Ranking minibinder variants against a bacterial DUF1330 domain-containing protein

The target is a DUF1330 domain-containing protein from bacteria.

Target sequence: MPKAYWVGAHMTVKDPEKLNAYAKLAAQASAKHGGVVLARGGVGAGKVLSLEGFDQSRVAVTEFPSMKHAIDCFNSEEYQASMKILDGGVERDVFIVEGLE

Starting binder sequence: STEEEKKIQAIVEELWPQLEKLFDEWQKKEGKNYEISPSEEKIAKVLIKIILEIKKERDGLNEKNAEKIKSEVKEKVLNFLKELADPDVFPN

In silico complex, binder last:
Amino acid sequence: MPKAYWVGAHMTVKDPEKLNAYAKLAAQASAKHGGVVLARGGVGAGKVLSLEGFDQSRVAVTEFPSMKHAIDCFNSEEYQASMKILDGGVERDVFIVEGLE
Amino acid sequence: STEEEKKIQAIVEELWPQLEKLFDEWQKKEGKNYEISPSEEKIAKVLIKIILEIKKERDGLNEKNAEKIKSEVKEKVLNFLKELADPDVFPN
């Protein structure tokens, strides 16, 4: 089954405490569903190089074993609770893309 | 409803002292001394409420399953509290 890549981009932080709580819960959900962080640019040591389009300052990529694993993570109690805690604390794009193989 | 909200809030008030005790016990065992801030306490209480509401929506909340649900909520929120005390967990 193809892998799936969970991408978070274009982040504007409005409430850092909500974001921190969200991140801890989201990390729990990701770990339970086989998520592996492949890249974390603009946080810690990672860099983001914006080549065209919007200037991206913070991007994260998490790999899941399949699209189903990523969707199950999104629907999990931990992740859904994290979204409710976040509640407008950021503006961002989050999407999942299926890998080629 | 206001009546359902009161029931949920009563469970929040019931579970929080139990969570504080479990967290303090875990901290002593691990040699940690993290002080939960007022804003972190507020977030944790909101998290209790949110998880209760999700479980109620998915599984229902009745006399038959109330203690199981409370136990599951405590486990999840305790894990959240433990991560607040562990500086190595910051995905941001």
């Amino acid at each position: 089954m193809p892998k799936a890549y969970w991408v978070g981009a274009h982040m504007t932080v409005k409430d850092p405490e909500k974001l921190n709580a969200y991140a801890k819960l989201a990390a729990q959900a990701s770990a339970k569903h086989g998520g592996v962080v492949l890249a974390r640019g603009g946080v810690g040591a990672g860099k983001v190089l914006s080549l065209e389009g919007f200037d991206q300052s913070r991007v994260a990529v998490t790999e899941f074993p399949s699209m189903k694993h990523a969707i199950d993570c999104f629907n999990s109690e931990e992740y859904q609770a994290s979204m409710k805690i976040l509640d407008g604390g950021v503006e961002r794009d989050v999407f999942i893309v299926e890998g080629l193989e | 409803s206001t009546e359902e909200e009161k029931k949920i809030q009563a469970i929040v008030e019931e579970l929080w002292p139990q969570l504080e005790k479990l967290f303090d016990e875990w901290q002593k065992k691990e040699g940690k001394n993290y002080e939960i801030s007022p804003s972190e306490e507020k977030i944790a209480k909101v998290l209790i409420k949110i998880i209760l509401e999700i479980k109620k929506e998915r599984d229902g909340l009745n006399e038959k399953n109330a203690e199981k649900i409370k136990s599951e909520v405590k486990e999840k929120v305790l894990n959240f509290l433990k991560e607040l005390a562990d500086p190595d967990v910051f995905p941001n």

All structures and outcomes here are computational predictions, and none has been tested experimentally.

The first variant changes binder Phe80 to Leu, in helix 3, and is predicted to impair binding severely. The phenylalanine ring rests against target Ala21 and Leu25, whereas with leucine the binder has no reliable placement on the target. Leucine is still hydrophobic, so this spot probably needs the size or flat face of the ring.

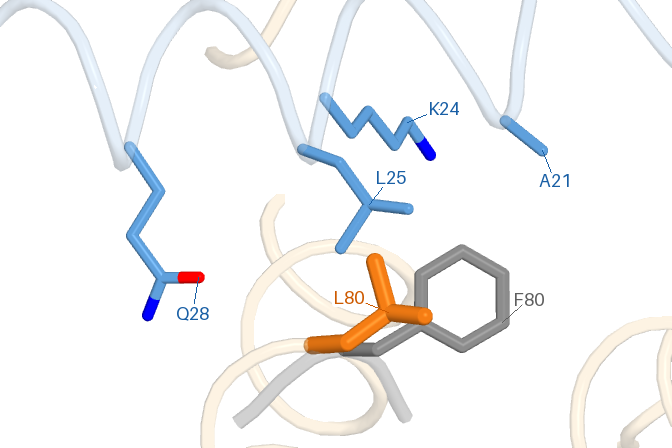
Phe80 to Leu, with the old side chain in gray, the new one in orange, and target Ala21, Lys24, Leu25 and Gln28 in blue. Throughout, dashed lines are the polar contacts of just the one model drawn; the text goes by what most predictions agree on, which may be fewer bonds.

Changing Asp86 to His, in a binder loop, leaves predicted binding about the same. Either residue only grazes target Lys24, which may be why losing the charge matters so little. Elsewhere, binder Phe90 meets target Ala23 and binder Glu83 loses its packing against target Gln28. The mutation is not kept.

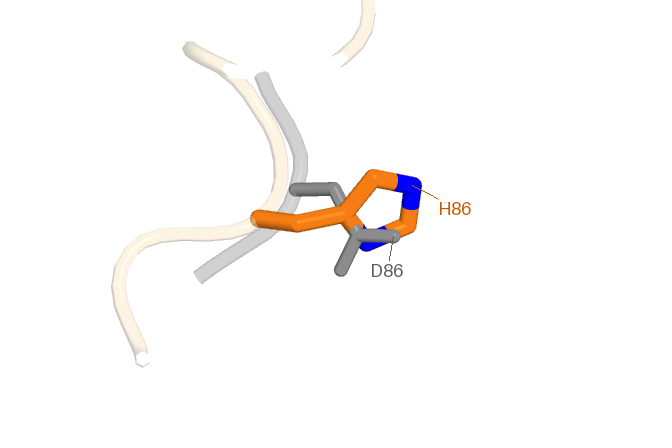
Asp86 to His, with no target residue near enough to be drawn.

In binder helix 2, Arg58 to Gln is predicted to impair binding greatly. Arginine donates a hydrogen bond to the backbone of target Asn75, and with glutamine the arrangement of the complex becomes uncertain. Glutamine can also donate hydrogen bonds, so what is missing may be reach or positive charge.

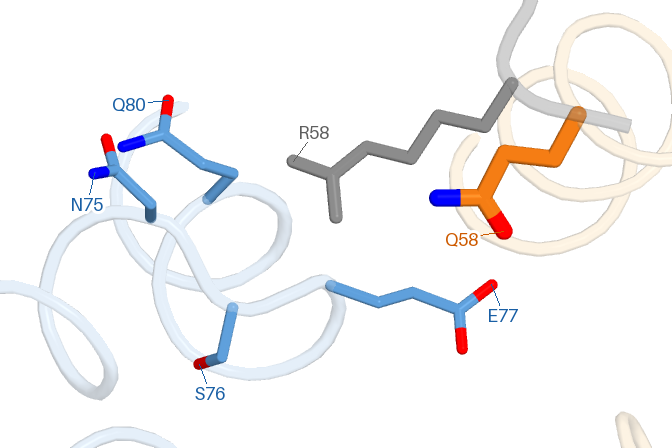
Arg58 to Gln beside target Asn75, Ser76, Glu77 and Gln80.

At the same binder position, Arg58 to Trp also brings a large drop in predicted binding. No dependable pose emerges, so nothing can be seen to replace the hydrogen bond to target Asn75. Bulk alone apparently cannot substitute for a long, flexible side chain with a charged tip.

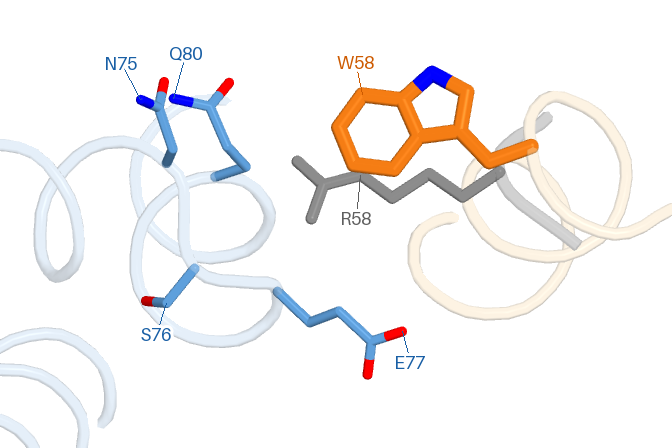
Arg58 to Trp, laid onto the earlier design's pose, with target Asn75, Ser76, Glu77 and Gln80.

Mutating binder Ile54 to Asp, in helix 2, is predicted to impair binding sharply. Isoleucine lies against target Gln80, Ala81 and Lys84, while the aspartate variant cannot be positioned with confidence. Glutamine and lysine have polar tips but hydrocarbon stems, and covering those with a short carboxylate would probably sacrifice packing and strip water from the charge.

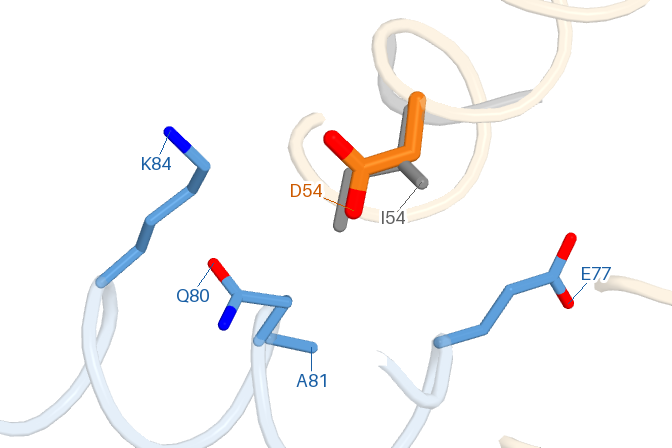
Ile54 to Asp, laid onto the earlier design's pose, with target Glu77, Gln80, Ala81 and Lys84.

In binder helix 3, Lys76 to Ile is predicted to improve binding. Lysine forms salt bridges with target Glu77 and Glu78, but also sits near the positive charge of target Lys32. Isoleucine leans on target Glu78, and its backbone hydrogen bonds to target Gln28. Binder Ile54 also gains contact with target Glu77, while binder Glu83 stops packing against target Gln28. Relief of repulsion and closer nonpolar contact plausibly outweigh the lost salt bridges. This becomes the best design so far.

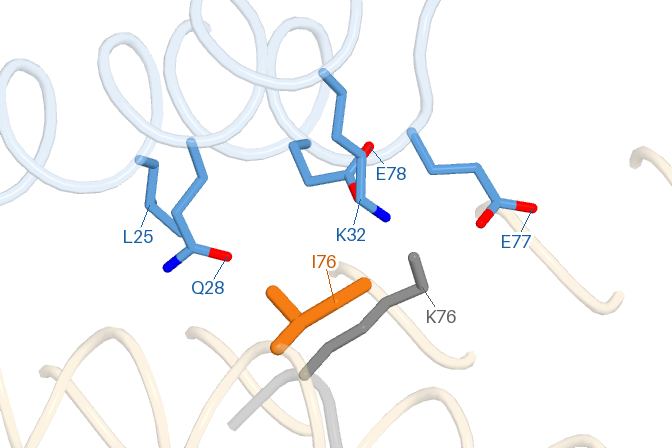
Lys76 to Ile among target Leu25, Gln28, Lys32, Glu77 and Glu78.

With Ile76 carried forward, binder Ile43 to Tyr in helix 2 is predicted to impair binding. Both side chains touch target Glu17, and binder Asn79 picks up a contact with target Gln28. The contacts do not explain the loss, and isoleucine stays.

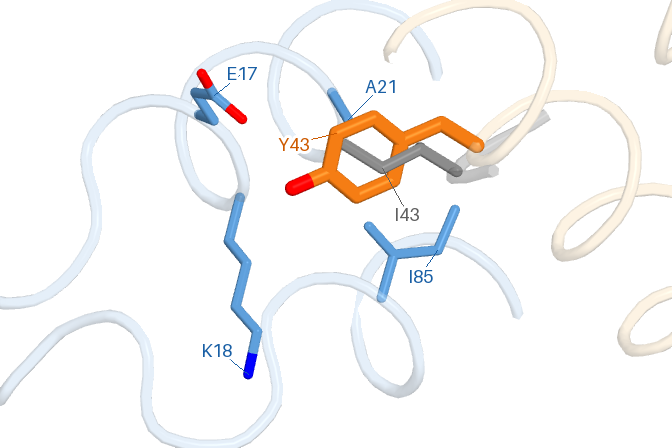
Ile43 to Tyr near target Glu17, Lys18, Ala21 and Ile85.

The next variant takes binder Arg58 to Ser, and predicted binding suffers heavily. In the best design so far, arginine hydrogen bonds to the backbone of target Asn75 and lies along target Glu77. Serine is probably too short for either role, and the variant has no trustworthy pose.

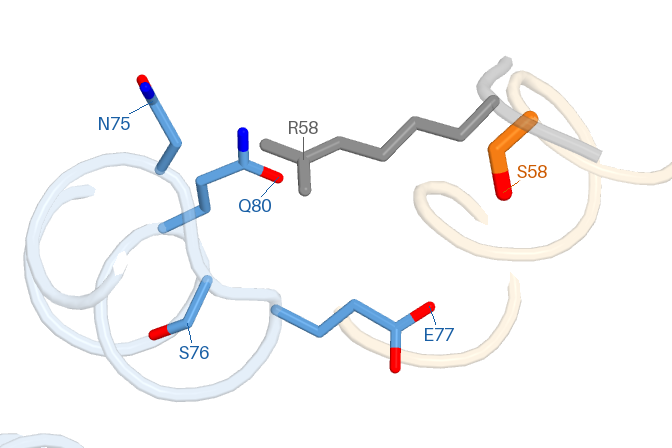
Arg58 to Ser with target Asn75, Ser76, Glu77 and Gln80.

Changing binder Lys55 to His, in helix 2, is predicted to impair binding. Histidine still contacts target Glu77, but a hydrogen bond replaces lysine's salt bridge. That glutamate also loses its contact with binder Ile54 and now has the negative charge of binder Glu72 nearby. Histidine is mostly uncharged at neutral pH, so it likely complements this acidic spot less well.

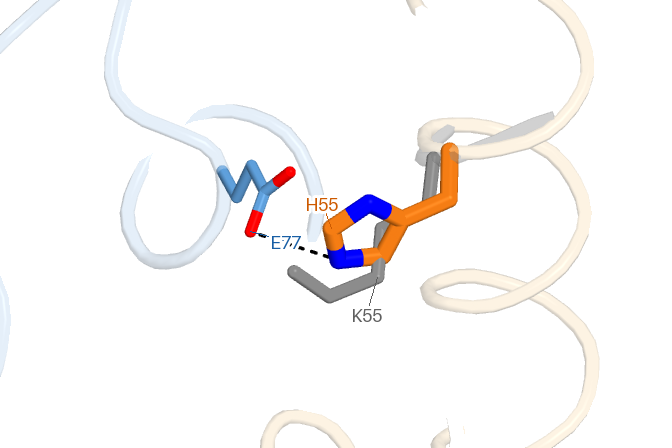
Lys55 to His next to target Glu77.

Binder Glu83 to Ala, in helix 3, is predicted to improve binding. Alanine preserves both the packing against target Lys24 and the hydrogen bond that the binder backbone makes to it, and binder Asn79 gains contact with target Gln28. The glutamate makes no salt bridge with that lysine, so its charge seems dispensable, and alanine's strong helix preference may help. Ala83 joins Ile76 in the best design so far.

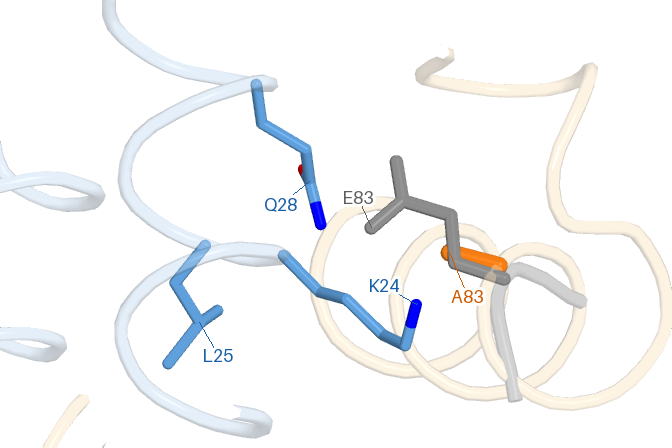
Glu83 to Ala beside target Lys24, Leu25 and Gln28.

On that background, binder Ser39 to His in helix 2 impairs predicted binding. Histidine keeps serine's hydrogen bond to target Glu17 and also presses against it, but binder Ile43 loses contact with that residue. In the binder's tail, Phe90 shifts from target Ala27 to target Arg40, and Pro91 meets target Ala23. The larger side chain may gain its contact at a neighbor's expense.

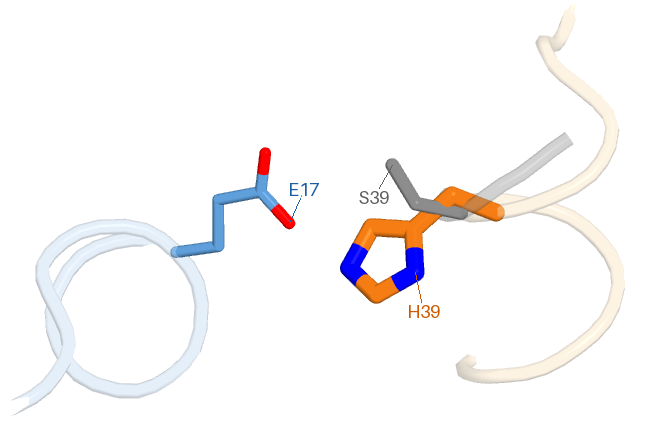
Ser39 to His next to target Glu17.

Binder Arg58 to Ser comes up again, now with Ala83 present, and is predicted to impair binding, though less drastically than before. The hydrogen bond to the backbone of target Asn75 disappears, and serine makes no lasting contact in its place. The rest of this interface may be better able to absorb the loss, but arginine is still preferred.

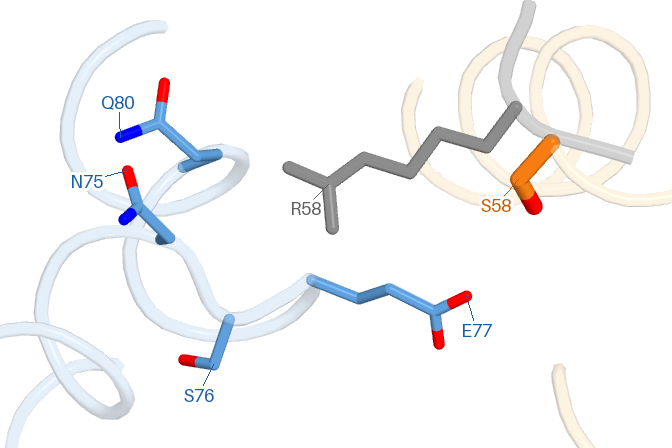
Arg58 to Ser, shown with target Asn75, Ser76, Glu77 and Gln80.

Taking binder Ala83 to Asp is predicted to impair binding severely. The backbone hydrogen bond and packing with target Lys24 both persist, while binder Asn79 loses target Gln28. That seems too little to account for so large an effect. Aspartate is a poor helix former and restores a negative charge, and either could contribute, which fits alanine outranking both acidic residues here.

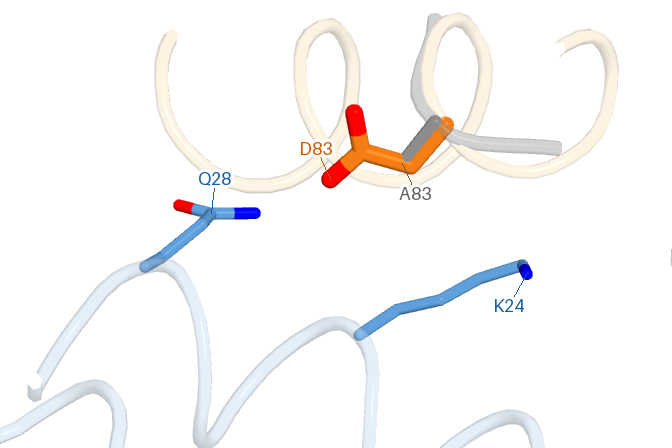
Ala83 to Asp near target Lys24 and Gln28.

In binder helix 2, Ile51 to Leu is predicted to improve binding. Isoleucine hardly reaches target Ala81, whereas leucine settles against it. The two are the same size, but leucine branches farther from the backbone and suits helices better, so shape or helix stability is the likely reason. Leu51 is carried forward with Ile76 and Ala83.

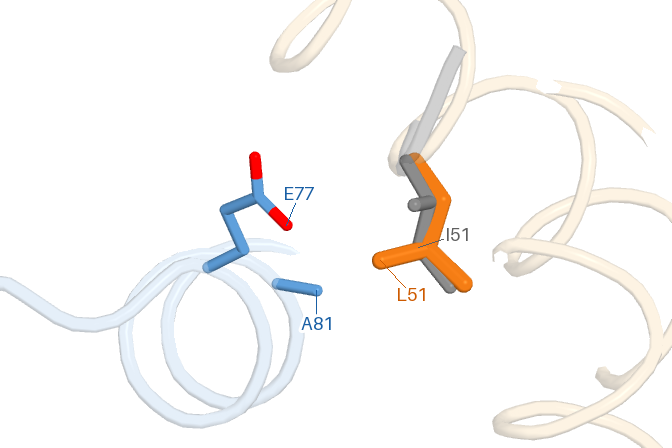
Ile51 to Leu beside target Glu77 and Ala81.

Mutating binder Ile76 to Tyr is predicted to impair binding. Tyrosine keeps the contact with target Glu78, spreads onto target Leu25 and Gln28, and hydrogen bonds to the target backbone at Leu25 and Glu78. However, the bond from the binder backbone to target Gln28 is lost. The ring may be too bulky for this space, so a wider set of contacts need not mean a better fit.

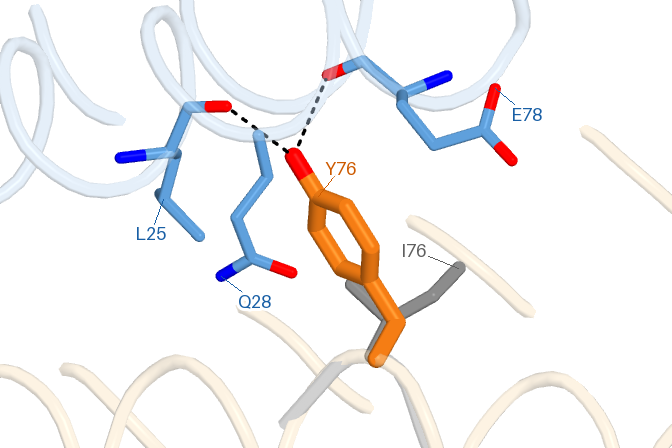
Ile76 to Tyr among target Leu25, Gln28 and Glu78.

With binder Leu51 to Gly, predicted binding falls steeply. The packing against target Ala81 vanishes, and glycine has no persistent contact with the target. Removing the side chain probably leaves a gap, and glycine's flexibility may also loosen helix 2.

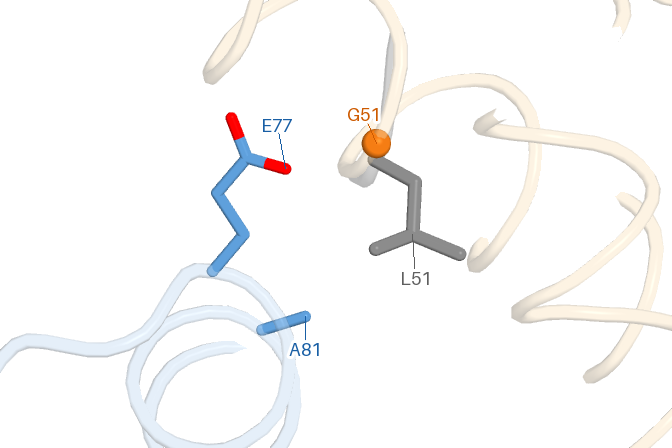
Leu51 to Gly with target Glu77 and Ala81.

In binder helix 1, Lys29 to Arg makes no appreciable difference to predicted binding. Neither residue consistently engages the target, and both are positively charged, so the interface presumably feels little change. Lysine is retained.

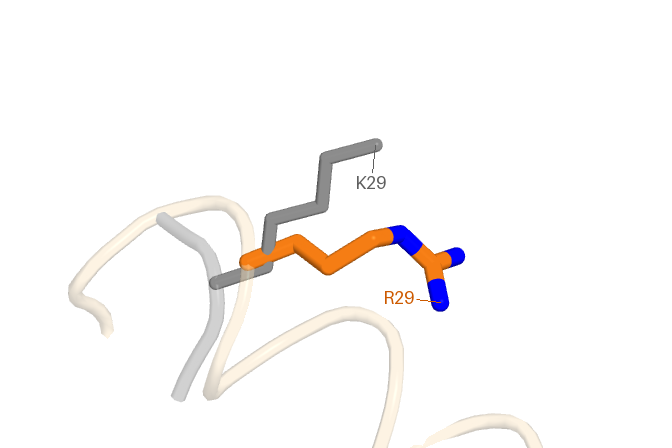
Lys29 to Arg, with no target residue close enough to be shown.

The best design overall combines Ile51 to Leu, Lys76 to Ile and Glu83 to Ala. It is predicted to bind far better than the starting design, and its interface is modelled with confidence.

Final binder sequence: STEEEKKIQAIVEELWPQLEKLFDEWQKKEGKNYEISPSEEKIAKVLIKILLEIKKERDGLNEKNAEKIKSEVKEIVLNFLKALADPDVFPN

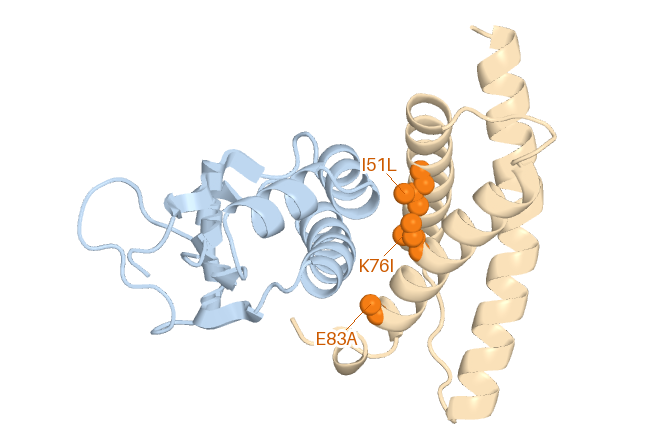
The whole final complex, with the target in pale blue, the binder in pale orange and the side chains that differ from the start as orange spheres.

Against this target, the predictions favor a nonpolar face built from binder helices 2 and 3. On helix 2, Ile43, Leu47, Ile50, Leu51 and Ile54 cover the target around Leu25, Ala81, Lys84 and Ile85, although binder positions 47 and 50 are never varied. Leucine is preferred at binder position 51, and isoleucine beats the alternatives tried at 43 and 54. On helix 3, the favored residues are phenylalanine at 80 over target Ala21, Lys24 and Leu25, a medium-sized isoleucine at 76 against target Glu78, and a small, neutral alanine at 83 beside target Lys24.

Around that face, the predictions favor binder Arg58 reaching the backbone of target Asn75, binder Lys55 pairing with target Glu77, and the small binder Ser39 hydrogen bonding to target Glu17. On the binder, they argue against giving up the positive side chains at 55 and 58, placing acids at 54 or 83, shrinking 51 or 80, and adding bulky rings at 39, 43 or 76.